Designing a minibinder against a Niveibacterium GGDEF domain-containing protein

The target, a GGDEF domain-containing protein from Niveibacterium, perhaps shown as just one domain: MSSIDILTKTGSRSALSAELDRALRSARSEAPGFALVLADVTNFKRFNTHNPAALGDIVLIRLAECLKAVMGTRGRVYRVHGGMFGVILRGAGEAEAIAICTEILRATHNRITPPQAVHCGHHLCSGPVTVGVACGFALASPEHNTETLMREADMNLYEAKTAATERTAMPQASRPAE

The starting binder, 77 residues long: MVEIFGVKMKDPEYERFDKELKEVLFAIHDGKKPKISKKNKKILKEIVKKVEKKGGKAKKSSFYKLILRAARAIFKL

Structure prediction before any mutation:
């Protein structure tokens, strides 16, 4: 409904969908194409389990600020849901999408976990519970609609996240108690 | 145990690999010479070899494309 995500002051999911629809129409009738890039907070569920909800909100705000700084005048940042954000790179191919992913990873490296999380003073915060960022992208094609382009970018992002998740599913007799 | 594109690593090994992969990508972005440990250089090579042999869905992964970018910079010296 709203075009703005109030917490992060980024575009909403509906605003992203509308802009993707416009970009797909442009890509079909005019070259060049564009890329959809998604960035998502890694370890966010564990972070939120160990920290007050307000610190989770700060993570999202910091990620949004980093993404806005990376994008500058190149485009708007959108919040898709939860810890996931999207950007649209017009006139962009694979090389440009890889470059933006690298910029995002660099801009967010050690910068979105709040200092308060490390030193919250609560005994359950005794170890550092940090968050990171994973990126995925999809290059728009004539066969895409908004839903299929979003799904492809999300699937590409999911591969990085699946690798992290597989660490906890080791099939061993000595698996530690949870 | 983490498995990436058919290459298995223990959790601490993956953490080091992920850190060094990012450092390589950052160096490339900055126009600097990338550096990587011998162990993770072998891992990059093995991942690229397996994905290029298999082809298909893995080659479309943006995670793989980041790995490939790093590998090209490391091995094309």
């Amino acid at each position: 409904m709203s075009s703005i995500d109030i917490l992060t002051k980024t575009g909403s999911r509906s605003a992203l969908s509308a802009e993707l629809d416009r970009a797909l129409r442009s890509a079909r009738s005019e070259a060049p194409g564009f890329a959809l890039v998604l960035a998502d907070v890694t370890n966010f569920k564990r972070f939120n389990t160990h920290n007050p909800a307000a610190l989770g909100d700060i993570v999202l705000i910091r990620l949004a600020e980093c993404l806005k700084a990376v994008m500058g005048t190149r485009g708007r940042v959108y919040r898709v849901h939860g810890g996931m954000f999207g950007v649209i790179l017009r006139g962009a191919g694979e090389a440009e999408a890889i470059a933006i992913c690298t910029e995002i990873l660099r801009a967010t490296h050690n910068r979105i976990t709040p200092p308060q999380a490390v030193h919250c003073g609560h005994h359950l915060c005794s170890g550092p519970v940090t968050v990171g960022v994973a990126c995925g992208f999809a290059l728009a094609s004539p066969e895409h609609n908004t839903e299929t382009l979003m799904r492809e970018a999300d699937m590409n992002l999911y591969e990085a996240k699946t690798a992290a998740t597989e660490r906890t599913a080791m099939p061993q007799a000595s698996r530690p108690a949870e | 145990m983490v498995e990436i594109f058919g290459v298995k690593m223990k959790d601490p090994e993956y953490e080091r690999f992920d850190k060094e992969l990012k450092e390589v990508l950052f160096a490339i972005h900055d126009g600097k010479k990338p550096k990587i440990s011998k162990k993770n250089k072998k891992i990059l090579k093995e991942i690229v070899k397996k994905v290029e042999k298999k082809g298909g869905k893995a080659k479309k992964s943006s995670f793989y494309k980041l790995i490939l970018r790093a590998a090209r910079a490391i091995f094309k010296l």

The site spans two helical stretches of the target, E94 to R106 and N156 to E166, along with strand residues V133 to F137 and loop residues H109 and R167. The binder's first helix lies along target T102 to H109, its third helix meets I98, F137 and A160, and its opening strand and loop reach E159, A163 and R167.

All structures and binding outcomes here are predictions from modeled interfaces, not measurements. Each candidate makes one or two swaps in the current lead, the best binder so far, and is compared with it.

What happens with F5Y and S62H together? The pair is predicted to be strongly deleterious. In the lead, binder F5 rests against target E159 from a loop, while S62, in the third helix, sits against target G136 and F137 and hydrogen-bonds to the F137 backbone. The candidate has no reliable modeled placement. A histidine ring may be too large so close to the target's strand, though the added hydroxyl at position 5 could also matter.

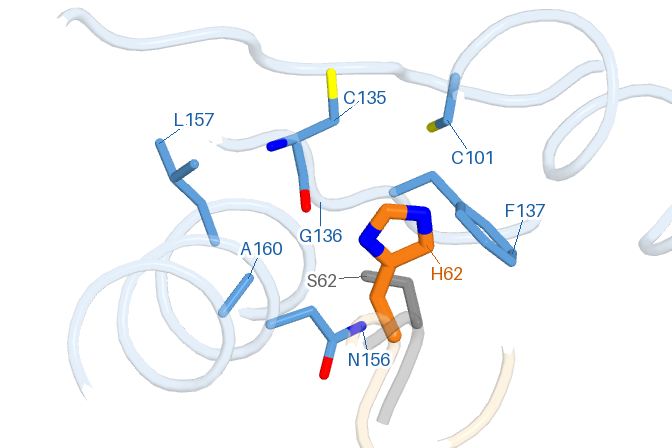
S62H near target G136, F137 and N156, with the old side chain gray, the new one orange and target residues blue. Only one of the repeated predictions is pictured each time, with dashes for its possible hydrogen bonds; some don't hold up in repeat predictions, and the text doesn't count them.

How does H29R fare? Predicted affinity is far lower. Binder H29, in the first helix, lies against target T102 and E103. Arginine could in principle pair with the glutamate, but the complex becomes too uncertain to show new contacts. A long, flexible side chain may be a poor substitute for a compact ring here.

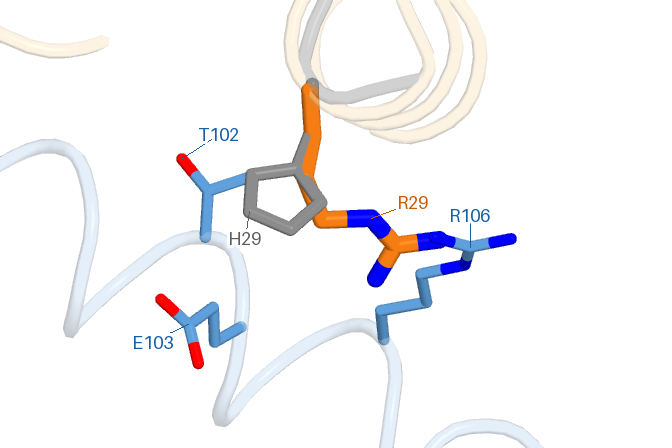
H29R laid onto the earlier design's pose, beside target T102, E103 and R106.

What about S62A with K65N? Computed binding goes down sharply. Alanine removes the hydroxyl of binder S62, the likely partner of the target's F137 backbone. One turn along the third helix, K65 lies across target I98 and F137 and forms a salt bridge with E94, which short, neutral asparagine cannot reproduce. No dependable arrangement emerges, and either loss could be responsible.

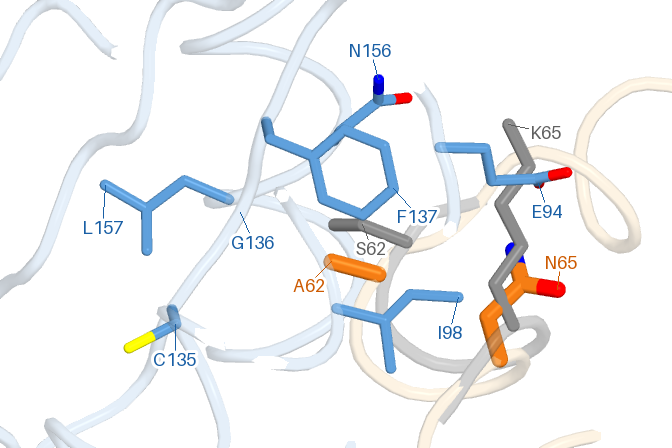
S62A and K65N with target E94, I98, G136 and F137.

What comes of combining Y14Q and S62I? Together they are predicted to impair binding severely. Glutamine removes the first-helix ring that leans on target R167, and isoleucine puts a branched hydrocarbon where serine hydrogen-bonds to the target's strand. The model cannot place this binder with confidence. Every replacement of S62 has fared badly, suggesting a need for a small hydroxyl side chain, but each came with a second swap.

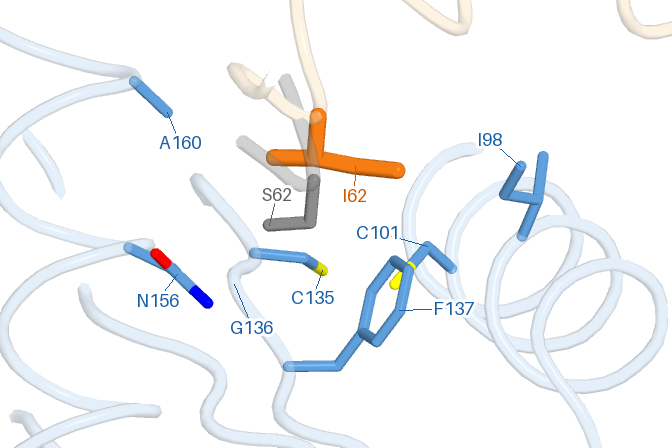
S62I among target C101, G136, F137 and N156.

Does L25V make a difference? It is predicted to be highly damaging. Binder L25, in the first helix, only grazes target T102, yet valine leaves the binding geometry unresolved. So faint a contact does not explain the result. Valine is shorter and less suited to helices, so the cost may lie within the binder's own fold.

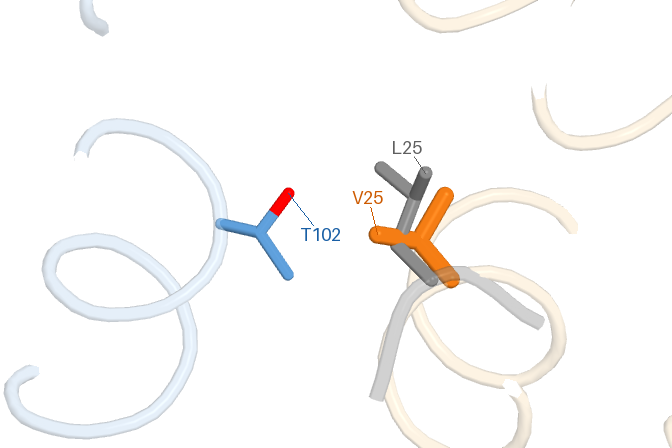
L25V beside target T102.

And D30F? Predicted affinity falls a long way. Binder D30, in the first helix, forms a salt bridge with target R106. Phenylalanine can stack against arginine in some settings, but no trustworthy complex appears here. The likely inference is that this spot needs the negative charge more than a large nonpolar surface.

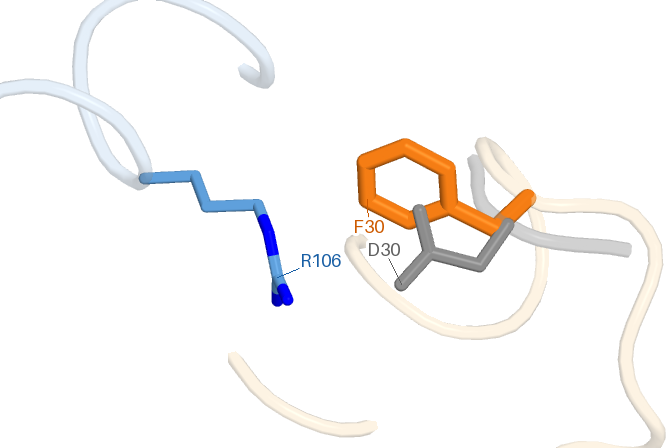
D30F beside target R106.

What does K65H do by itself? The swap is predicted to be strongly deleterious. The binder's lysine offers a hydrocarbon stem to target I98 and F137 and a charged tip to E94. Histidine is shorter and mostly neutral, and its placement on the target is uncertain. Along with the earlier asparagine, this suggests that reach and positive charge matter at position 65.

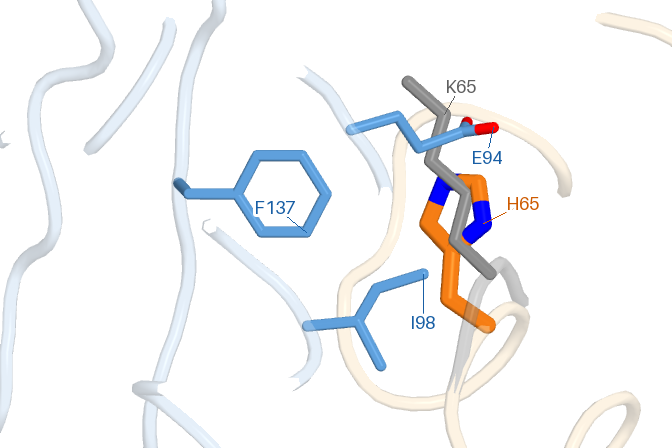
K65H with target E94, I98 and F137.

How do K22R and F63L perform together? Computed binding goes up substantially. In the first helix, K22 merely brushes target L105, whereas arginine lightly reaches H109 and V133 as well. In the third helix, F63 contacts target A160, while leucine settles against both E159 and A160. The backbone of binder E3 also gains a hydrogen bond to target E166. Leucine may fit this helical surface more closely than a rigid ring, and arginine offers a broader tip, but their contributions cannot be separated. This candidate becomes the current lead.

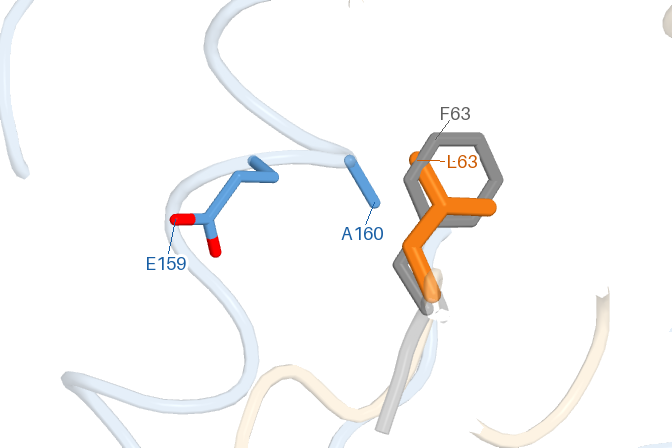
F63L against target E159 and A160.

What follows from H29A and K60E? The combination is predicted to impair binding greatly. Alanine strips away the binder ring that meets target T102 and E103. Binder K60, in a loop, has only a glancing contact with target N156, and glutamate reverses its charge in the neighborhood of the acidic target residue E159. Either change might be costly, and the model offers no clear placement to distinguish them.

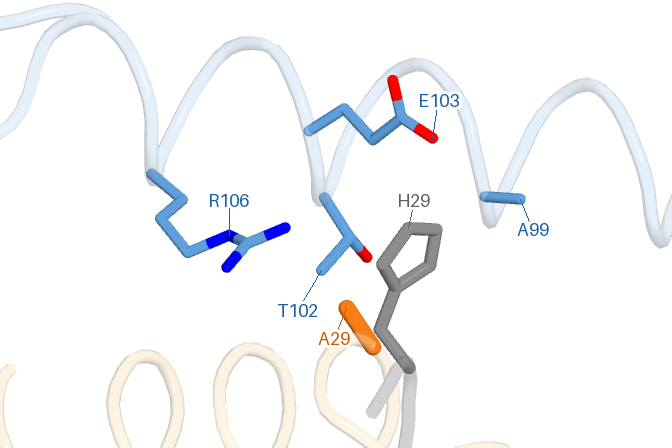
H29A with target A99, T102, E103 and R106.

Where do F5H and L63V take the design? Predicted affinity is lower. Binder H5 hydrogen-bonds to target E159, where phenylalanine simply rested, and V63 keeps leucine's contacts with E159 and A160. Binder L66 also gains contact with target I98. However, the opening strand loses ground: V2 leaves target E166 and R167, and the E3 backbone bond to E166 disappears. Those losses may outweigh the gains, though neither swap can be singled out.

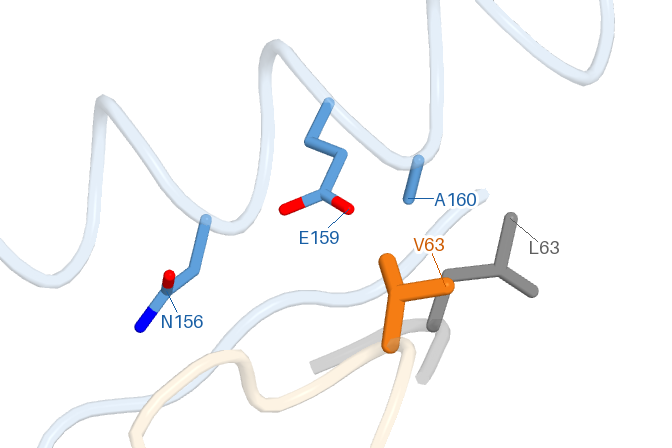
L63V near target N156, E159 and A160.

What is the effect of H29K? It is predicted to be very damaging. The binder's new lysine forms a salt bridge with target E103 but gives up histidine's contact with T102, and binder S61 loses a hydrogen bond to target E159. With arginine and alanine also faring poorly here, the ring's fit against the target helix seems more valuable than an added charge pair.

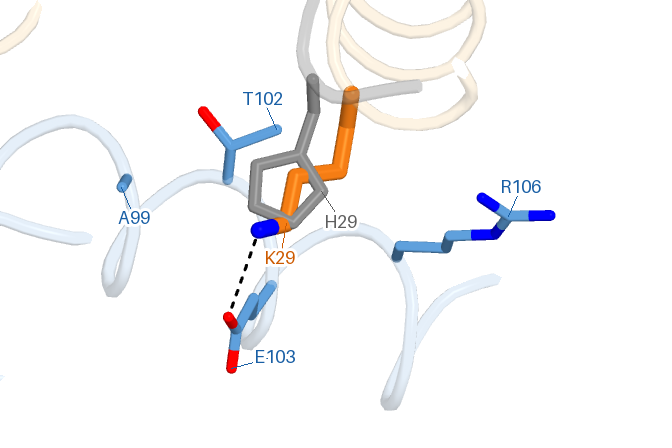
H29K with target A99, T102, E103 and R106.

How does I28V compare? It is predicted to be beneficial. Neither isoleucine nor valine at this first-helix position makes lasting contact with the target. Next door, binder H29 gains contact with target A99, while binder V2 loses contact with target E166. The smaller side chain may let the helix settle differently, an indirect effect that the contacts do not establish. The current lead now carries V28.

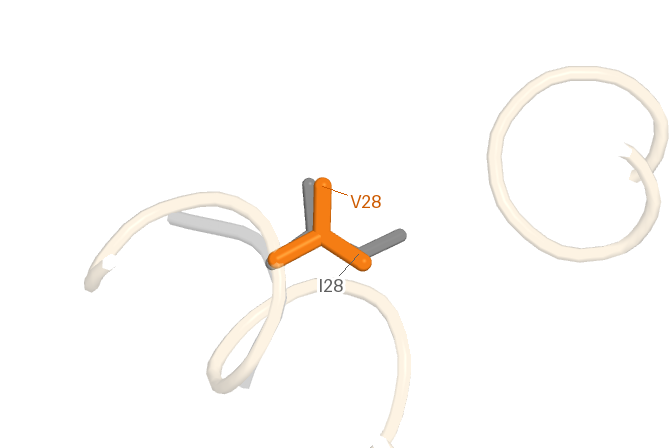
I28V, with no target residue close enough to be drawn.

What about K19E alongside K57I? This pair is predicted to improve binding. Binder K19, in the first helix, has no persistent partner, whereas glutamate hydrogen-bonds to target H109. Binder R22 also sits more firmly against H109, although E15 loses contact with target R167. In a binder loop, K57 skims target M155, and isoleucine makes no stable contact. A carboxylate suits histidine's hydrogen-bond donor, making E19 a plausible source of the gain, but it is not tested alone. Both swaps join the current lead.

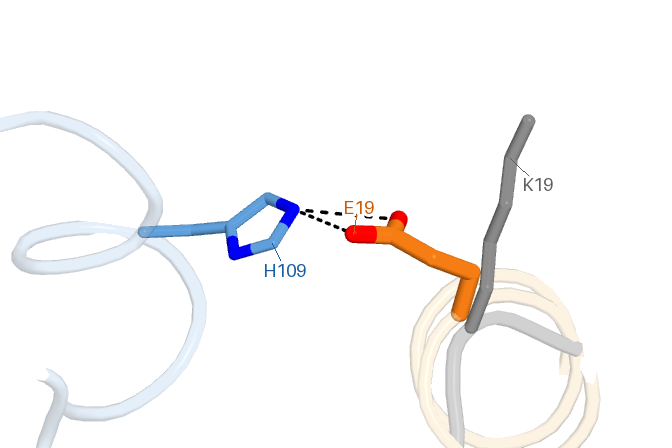
K19E beside target H109.

How do F26N and K60S turn out? Computed binding drops steeply. Binder F26, in the first helix, spreads across target T102, L105 and R106. Asparagine is smaller and polar, a poor match for the leucine and the arginine's stem. Serine also shortens the binder loop residue that lightly meets target N156. The resulting complex is too uncertain to reveal which change matters more.

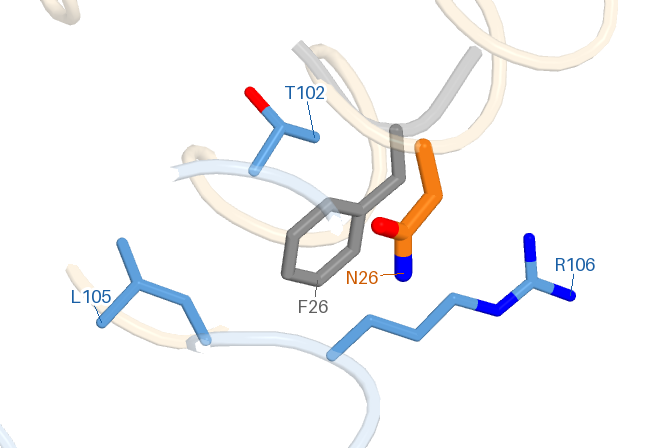
F26N with target T102, L105 and R106.

What do F5N and S61N bring? They are predicted to be markedly deleterious. Asparagine at binder position 5 loses the ring's contact with target E159. At loop position 61, faint contacts with target N156 and E159 become faint contacts with N156 and Y158. Elsewhere, binder V2 leaves target A163, E3 loses its backbone bond to E166, and D11 leaves R167. As in the F5H candidate, the opening strand loosens, hinting that F5 helps anchor it, although both candidates carry another swap.

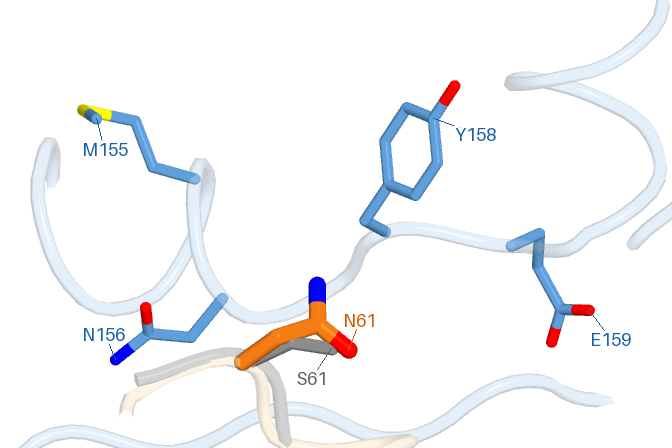
S61N near target M155, N156, Y158 and E159.

And F26A with K60S? Predicted affinity is much lower. Alanine keeps binder position 26 nonpolar but removes the ring covering target T102, L105 and R106, and no convincing bound arrangement results. Lost bulk would explain both the alanine and asparagine outcomes. Both candidates share K60S, however, so losing the lysine near target N156 remains a possible cause.

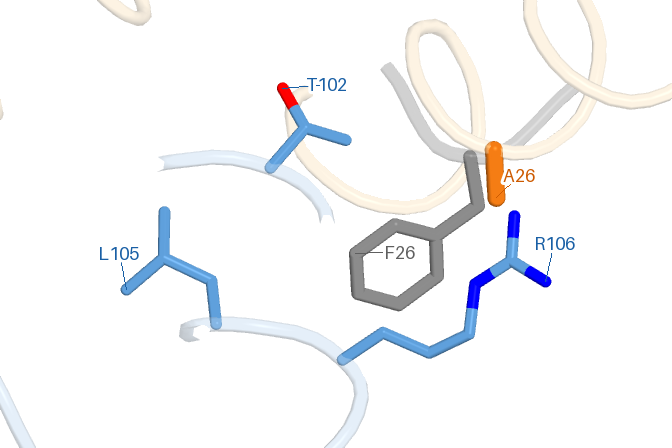
F26A laid onto the earlier design's pose, with target T102, L105 and R106.

The best design overall carries K19E, K22R, I28V, K57I and F63L. Its modeled interface is confident, and its predicted affinity is far higher than that of the starting binder.

Its sequence: MVEIFGVKMKDPEYERFDEELREVLFAVHDGKKPKISKKNKKILKEIVKKVEKKGGIAKKSSLYKLILRAARAIFKL

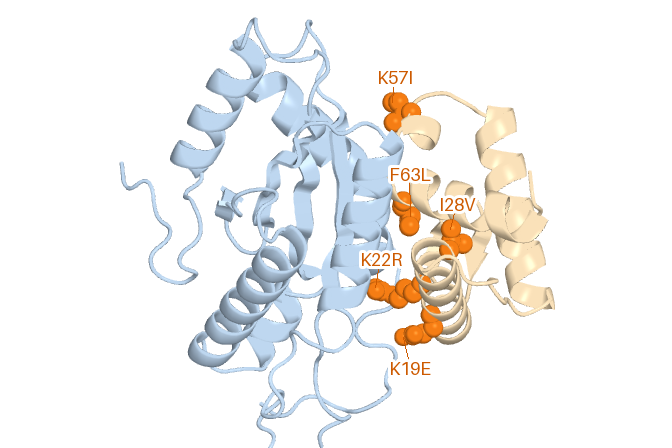
The whole final complex, with the target pale blue, the binder pale orange and side chains that differ from the start as orange spheres.

So what does this target want from a binder? Along the first helix, the predictions favor histidine at 29 against target A99, T102 and E103, an acid at 30 for target R106, leucine at 25 and the smaller valine at 28. With less certainty, because the swaps came in pairs, they favor a large aromatic at 26 and the combination of E19 and R22 around target H109.

In the third helix, they favor a long, positive side chain at 65, spanning target F137 and E94. Paired swaps also point to serine at 62 for the target's strand backbone and leucine at 63 against target E159 and A160. Near the binder's start, they lean toward keeping F5, with the opening strand held against target A163, E166 and R167.

The predictions argue against removing the charges at 30 and 65, crowding position 62, or trading a well-seated ring for a polar contact. A new salt bridge or hydrogen bond can still accompany lower predicted affinity when contacts elsewhere are lost.